User: An arginine stands among the valine and leucine side chains on one face of my target, a histone acetyltransferase Rv0428c-like SH3 domain-containing protein. My binder is a nanobody.

Target: MPPRQFLLTAEPGIRVVVRYRIDDGLTDALGYLLDTSDNSCTVRTRTSDVEIPLAMVIAAKEVPPPPPRRQSVRHAGGSLPPA

Starting design: QLQLQESGPGLVKPSETLSLTCTVSGGSISSGAAYWGWIRQPPGKGLEWIGDILIGGTTLYNPSLENRVTISVDTSKNQFSLKLSSVTAADTAVYYCARKDAEDPIIHLGRVRGQGTLVTVSS

Folding the sequences together gives this model.
Amino acid sequence: MPPRQFLLTAEPGIRVVVRYRIDDGLTDALGYLLDTSDNSCTVRTRTSDVEIPLAMVIAAKEVPPPPPRRQSVRHAGGSLPPA
Amino acid sequence: QLQLQESGPGLVKPSETLSLTCTVSGGSISSGAAYWGWIRQPPGKGLEWIGDILIGGTTLYNPSLENRVTISVDTSKNQFSLKLSSVTAADTAVYYCARKDAEDPIIHLGRVRGQGTLVTVSS
Repeated sequence: MPPRQFLLTAEPGIRVVVRYRIDDGLTDALGYLLDTSDNSCTVRTRTSDVEIPLAMVIAAKEVPPPPPRRQSVRHAGGSLPPA
Repeated sequence: QLQLQESGPGLVKPSETLSLTCTVSGGSISSGAAYWGWIRQPPGKGLEWIGDILIGGTTLYNPSLENRVTISVDTSKNQFSLKLSSVTAADTAVYYCARKDAEDPIIHLGRVRGQGTLVTVSS
């Protein structure tokens, strides 16, 4: 499936990897897809929300949830799992 | 030290399948912190990303090659492989296997890669 079509039709909240062009080459955003508009998508990574122009996307796919981690002491609320 | 080494035939006929194996030594392919993938450099051109196996086993391929590429892992042999079907002269390149950290800002360059192996597609 073309990455633009995948991102436009995916359910918000699924975990994705989005590989996209930057000035120095390629990079990934790995995390939860918050929304997709006609021109961009937003991925909530472990550290930030990343807005990615769809024109820069070269690949995108749903990924499984992260492997279990040891019990993190910093995780006290009902927040999203780590990216 | 972690080391990667490509192996496979250096000459492949047009329309056939290019098949390479990367053997990883000095570390485990199953460590869970890295992507394992393939890059190539056609003569006189820049590096082109082919594909990776990501954390969790999901494969991500360059869309220009997606219909012809398969990357797979054999954890018992600490190896991963590339198959590229229906090759033409345009697939002649030096092929590199690479380990990429998931947090590396430049994915397609790979910080640790093999020495490379030339694959020529020719009658």

How do they meet?

Expert: Numbering sequentially along each chain, that arginine is the target's Arg19. It forms a salt bridge with binder Asp52 in CDR2, while binder Trp49, Leu60 and Ile107 pack against it. Every structure here, like every gain, loss or unchanged result, is a computational estimate rather than a measurement.

User: Could you tell me whether D52W improves affinity?

Expert: No, predicted affinity drops. Tryptophan puts a bulky neutral ring in place of the carboxylate paired with target Arg19. No reliable pose emerges, so blaming the lost charge pair is an inference.

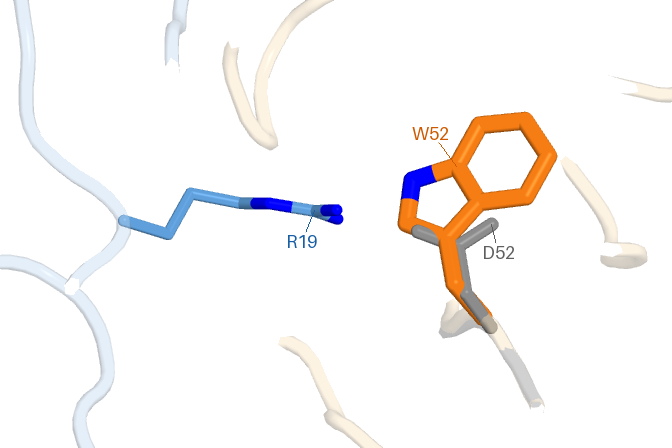
D52W overlaid on the earlier pose, with the old side chain gray, the new one orange and target Arg19 blue. Here and below, any dashes link polar atoms that lie close in one sampled model; the text goes by what most predictions agree on, which may be fewer bonds.

User: Would Y35F be worth keeping?

Expert: Not especially; modelled binding barely changes. In CDR1, Tyr35 only grazes the target, whereas phenylalanine packs against target Val17 and Leu30. The pose shifts: binder Lys100 gains a salt bridge to target Asp28, but binder Ile107 loses packing and a backbone hydrogen bond. These changes may cancel.

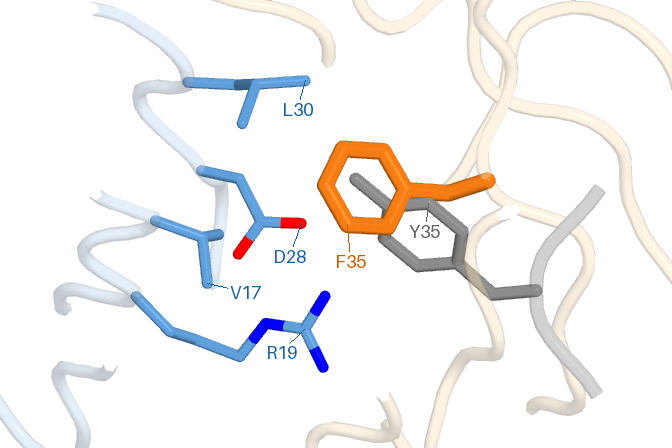
Y35F with target Val17, Arg19, Asp28 and Leu30.

User: Would you keep L60E or drop it?

Expert: Drop it; predicted binding suffers. Leu60 in CDR2 rests against target Val17, Arg19 and Ala59. The variant's placement is uncertain, but a charge probably suits this partly nonpolar patch poorly, even beside an arginine.

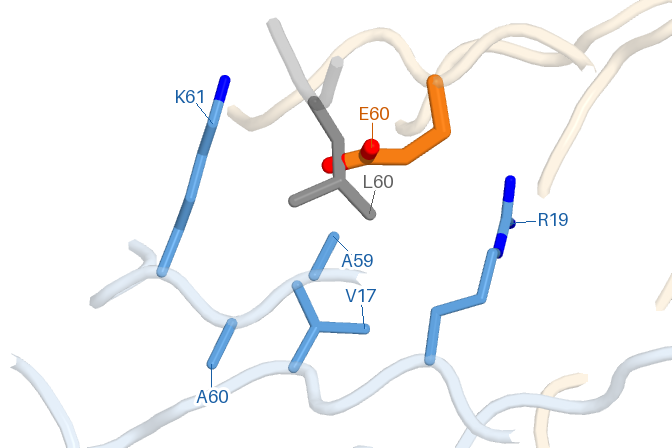
L60E with target Val17, Arg19 and Ala59 through Lys61.

User: Does Y35T with L54R strengthen binding?

Expert: No, computed binding weakens. Binder position 35 loses a lightly engaged ring, and Leu54 in CDR2, which covers target Val17, becomes charged. Without a dependable pose, neither edit can be singled out.

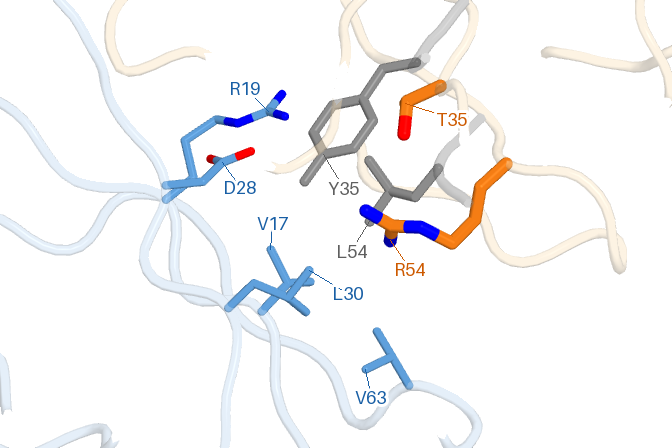
Y35T and L54R with target Val17, Arg19, Asp28 and Leu30.

User: I need at least a match for the working design. Does T58I with E103G clear that bar?

Expert: Yes, it is predicted to surpass it, and replaces the start as the working design. In CDR2, Ile58 keeps threonine's contacts with target Lys61 and Val63 and also reaches Pro64. In CDR3, Gly103 gives up glutamate's salt bridge to target Arg46. Extra nonpolar packing or a freer loop could help, but the edits come together.

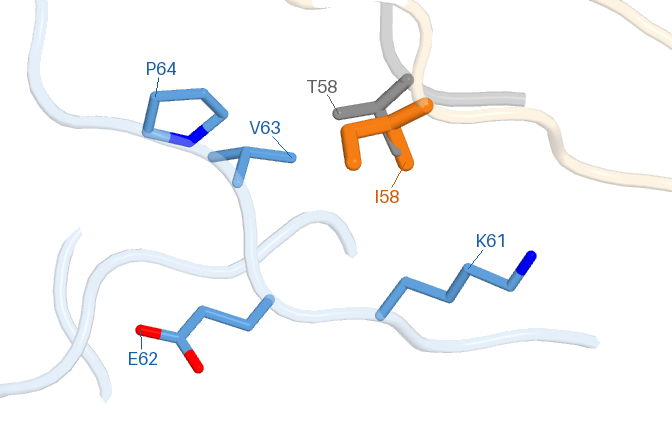
T58I with target Lys61 through Pro64.

User: Can you tell me whether Y35R with D52E improves affinity?

Expert: No, predicted affinity drops sharply. In the working design, binder Tyr35 hydrogen-bonds to target Asp28, and binder Asp52 pairs with target Arg19. The variant has no trustworthy pose. Glutamate may be too long despite its matching charge, or the new arginine may repel the target's.

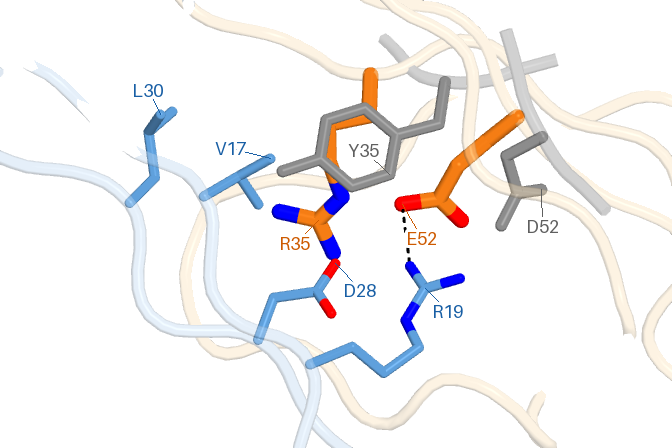
Y35R and D52E with target Val17, Arg19, Asp28 and Leu30.

User: Would T59W with I107K be worth adopting?

Expert: No, modelled binding declines steeply. Thr59 in CDR2 makes a backbone hydrogen bond to target Lys61, and Ile107 in CDR3 lies against target Arg19 and Leu26 through Asp28. Added bulk or a positive charge near that arginine could interfere, though the new arrangement is unresolved.

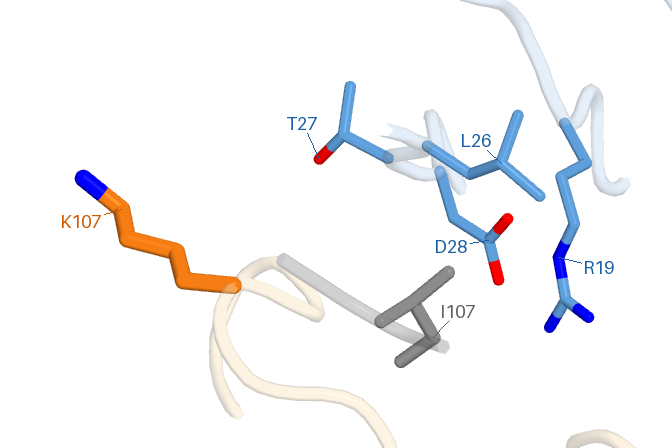
I107K overlaid on the earlier pose, with target Arg19 and Leu26 through Asp28.

User: Should I keep P105A or drop it?

Expert: Drop it; binding is expected to suffer. Both residues at this CDR3 position make a backbone hydrogen bond to target Thr27, so the contacts do not explain the loss.

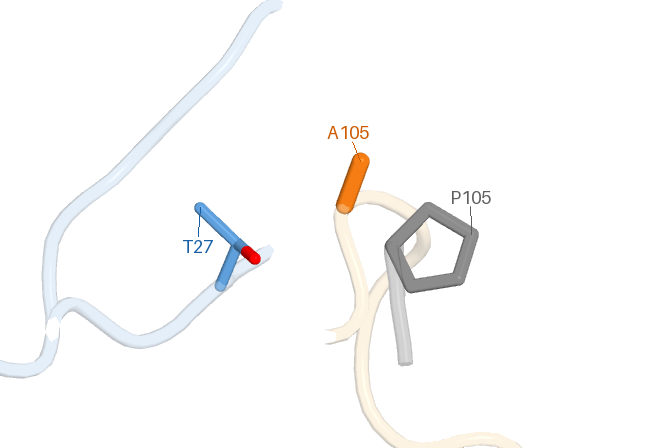
P105A with target Thr27.

User: Does T59P with P105D strengthen binding?

Expert: No, predicted binding gets weaker. Binder Pro59 retains the backbone bond to target Lys61, but binder Asp105 loses the one to target Thr27 and only skims the surface. Binder Ile106 and Ile107 also lose contacts. A disturbed CDR3 is plausible, though neither edit is isolated.

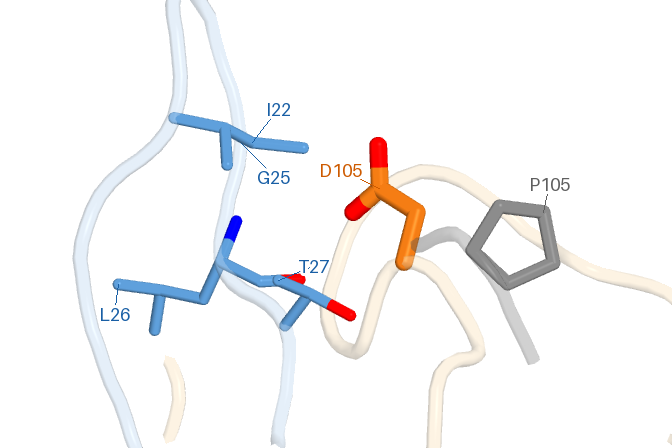
P105D with target Ile22, Gly25, Leu26 and Thr27.

User: Does Y35F with P105V at least match the working design?

Expert: Yes, it far surpasses it in the predictions, and both edits carry forward. Binder Phe35 trades a hydrogen bond to target Asp28 for packing against Asp28 and Val17. Binder Val105 exchanges the backbone bond to target Thr27 for contact with Ile22 and Asp24.

CDR3 rearranges too: Lys100 pairs with target Asp28, Ala102 meets target Leu30 and Gly103 bonds to target Thr27, while binder Ile106 and Ile107 shed earlier contacts. Y35F alone is neutral in the starting design, so the gain may depend on valine or on the combination.

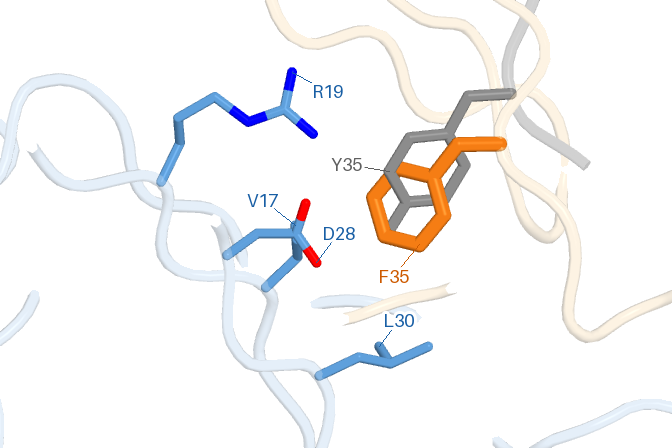
Y35F with target Val17, Arg19, Asp28 and Leu30.

User: Could you say whether I55F with A102I improves affinity?

Expert: No, computed affinity drops. Ile55 in CDR2 hardly reaches the target, while phenylalanine packs against target Arg15, Leu30, Val63 and Pro64. Binder Ile102 still meets target Leu30, but neighbouring Gly103 in the binder loses its backbone bonding to target Asp28. The larger residue at 102 may displace the loop.

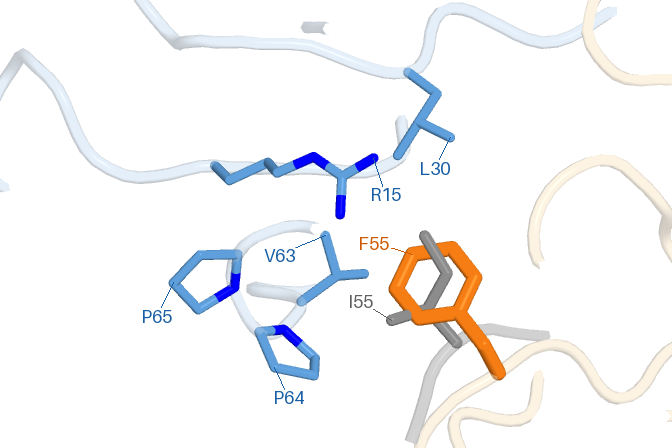
I55F with target Arg15, Leu30 and Val63 through Pro65.

User: If I55Y were adopted, would it be worth keeping?

Expert: Yes, predicted binding improves, and it joins the working design. Where isoleucine makes only glancing contact, binder Tyr55 lies along target Val63 and Pro64 through Pro67, hydrogen-bonding to target Arg15 and the Pro64 backbone. Aromatic rings pack well against prolines, and the hydroxyl probably helps anchor this one.

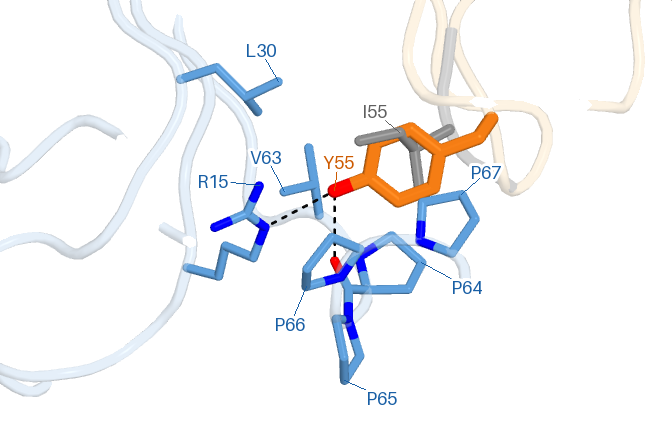
I55Y with target Arg15, Leu30 and Val63 through Pro67.

User: Would you keep or drop K100S with A102I?

Expert: Drop it; modelled binding suffers badly. Serine removes binder Lys100's salt bridge to target Asp28, while binder Ile102 touches target Leu30 just as alanine does. The binder's Leu54, Tyr55 and Gly103 also lose contacts. Both designs with A102I lose the bond from binder Gly103 to target Asp28, which suggests crowding without proving it.

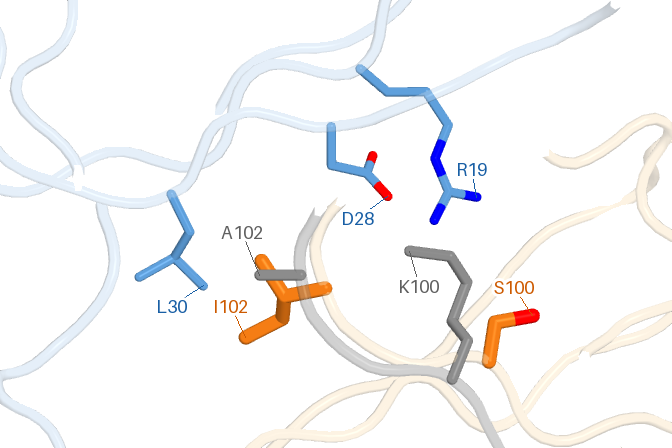
K100S and A102I with target Arg19, Asp28 and Leu30.

User: Does G32D with G56P strengthen binding?

Expert: No, it is predicted to weaken. Gly32 in CDR1 brushes target Pro67, and aspartate finds no lasting partner. Pro56 in CDR2 packs more fully than glycine against target Pro64, but binder Tyr55 loses its hydrogen bonds and its contact with target Val63. A rigid neighbour may misalign the tyrosine.

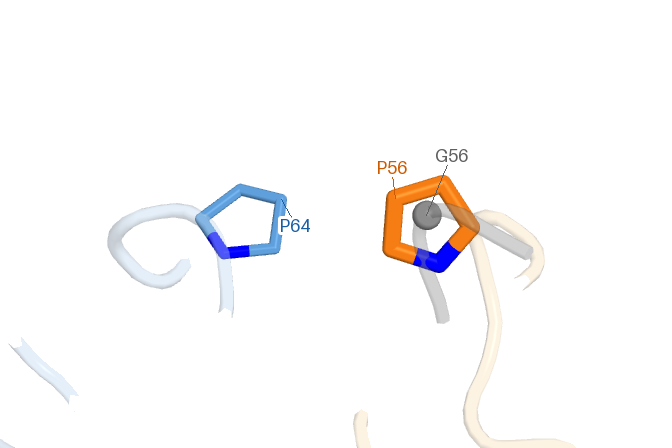
G56P with target Pro64.

User: Is D52W with T59W at least as good as the working design?

Expert: No, its computed binding falls far short. Binder Trp59 spreads over target Val17, Arg19 and Ala59 through Lys61, but sacrifices threonine's hydrogen bonds to Lys61. Binder Trp52 loses the salt bridge and scarcely meets target Arg19. The new packing apparently cannot replace those polar bonds, consistent with the loss from D52W alone.

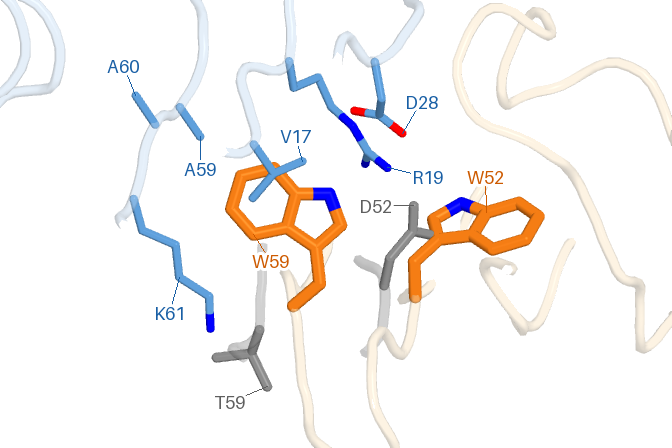
D52W and T59W with target Val17, Arg19, Asp28 and Lys61.

User: Can you tell me whether K100S with V105T improves affinity?

Expert: No, predicted affinity is steady, and the working design stays. Binder Thr105 rests on target Asp24, where valine rests on target Ile22. Binder Ser100 loses the salt bridge to target Asp28, but also removes a positive charge near target Arg19, possibly an even trade. That casts more suspicion on A102I in the earlier pairing, unless threonine compensates here.

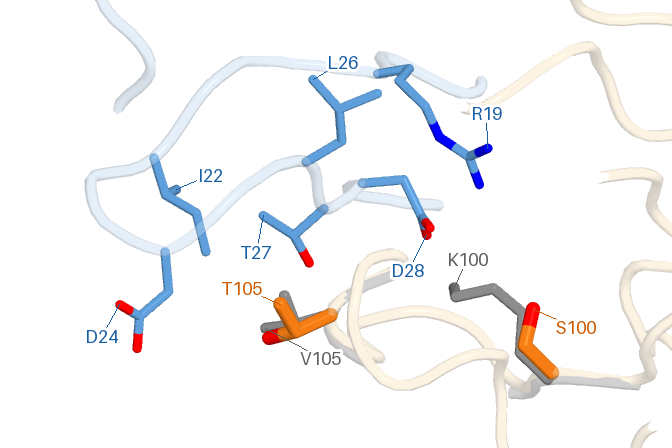
K100S and V105T with target Arg19, Ile22, Asp24 and Asp28.

User: Would L60F be worth keeping?

Expert: No, modelled binding declines. Phenylalanine keeps leucine's contacts with target Val17, Arg19 and Lys61 and adds Ala59. However, binder Trp49 leaves target Ile58, the binder's own Ile58 leaves target Pro64, and binder Thr59 loses a hydrogen bond to target Lys61. The larger ring may push its neighbours away.

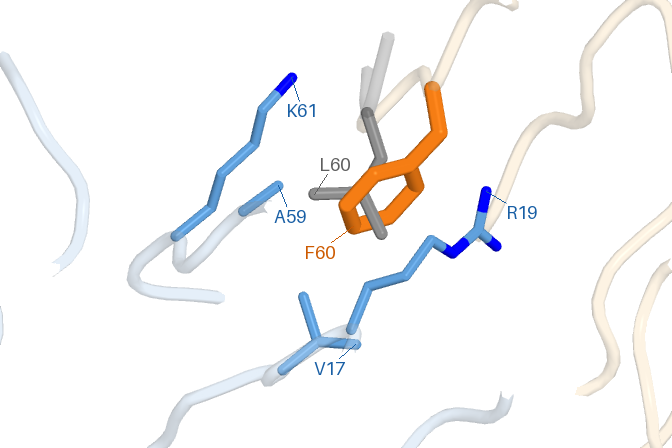
L60F with target Val17, Arg19, Ala59 and Lys61.

User: Would you keep G32Y with L60Q or drop it?

Expert: Drop it; predicted binding suffers greatly. Binder Tyr32, like glycine, only grazes target Pro67. Binder Gln60 hydrogen-bonds to target Arg19 but gives up packing against Val17 and Lys61, and the same neighbouring contacts disappear as with L60F. Although this edit is not isolated, all the replacements at 60 fit a preference for leucine's size and nonpolar character.

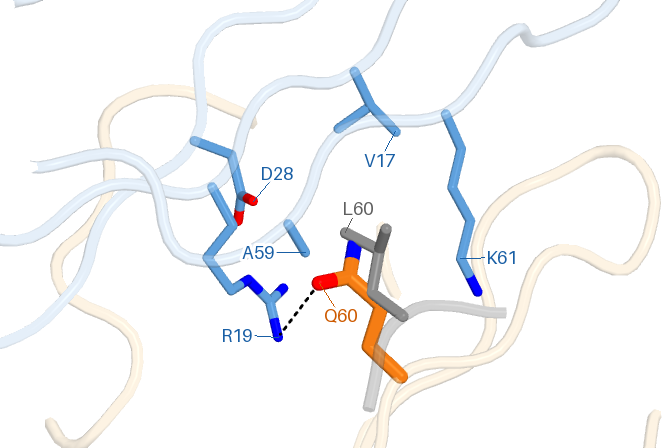
L60Q with target Val17, Arg19, Ala59 and Lys61.

User: Which design is best overall?

Expert: The one carrying Y35F, I55Y, T58I, E103G and P105V. It is predicted to bind far better than the start, with a confidently modelled interface.

Final design: QLQLQESGPGLVKPSETLSLTCTVSGGSISSGAAFWGWIRQPPGKGLEWIGDILYGGITLYNPSLENRVTISVDTSKNQFSLKLSSVTAADTAVYYCARKDAGDVIIHLGRVRGQGTLVTVSS

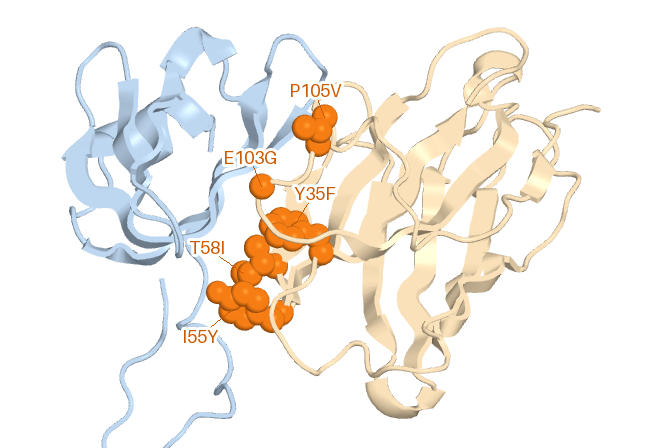
The final complex, with the target pale blue, the binder pale orange and side chains that differ from the start as orange spheres.

User: What does this target want from a binder?

Expert: Around target Arg19 and Val17, the predictions favor a short acid at binder position 52, surrounded by the binder's nonpolar Phe35, Trp49, Leu54 and Leu60. Along the target's Lys61 and proline run, they favor tyrosine at binder position 55, the only gain traced to a single edit, with Ile58 packing and Thr59 hydrogen-bonding nearby.

In CDR3, they favor small Ala102 and Gly103, with the loop's backbone bonding to target Leu26 through Asp28, followed by nonpolar side chains at binder positions 105 to 107. Much of that evidence comes from paired edits, and binder Lys100 appears replaceable in at least one combination.

They disfavor replacing binder Asp52 or Leu60 and, less certainly, enlarging 102, putting proline at 56, or adding positive charge at 35, 54 or 107. New contacts are worth weighing against the packing and hydrogen bonds they disturb nearby.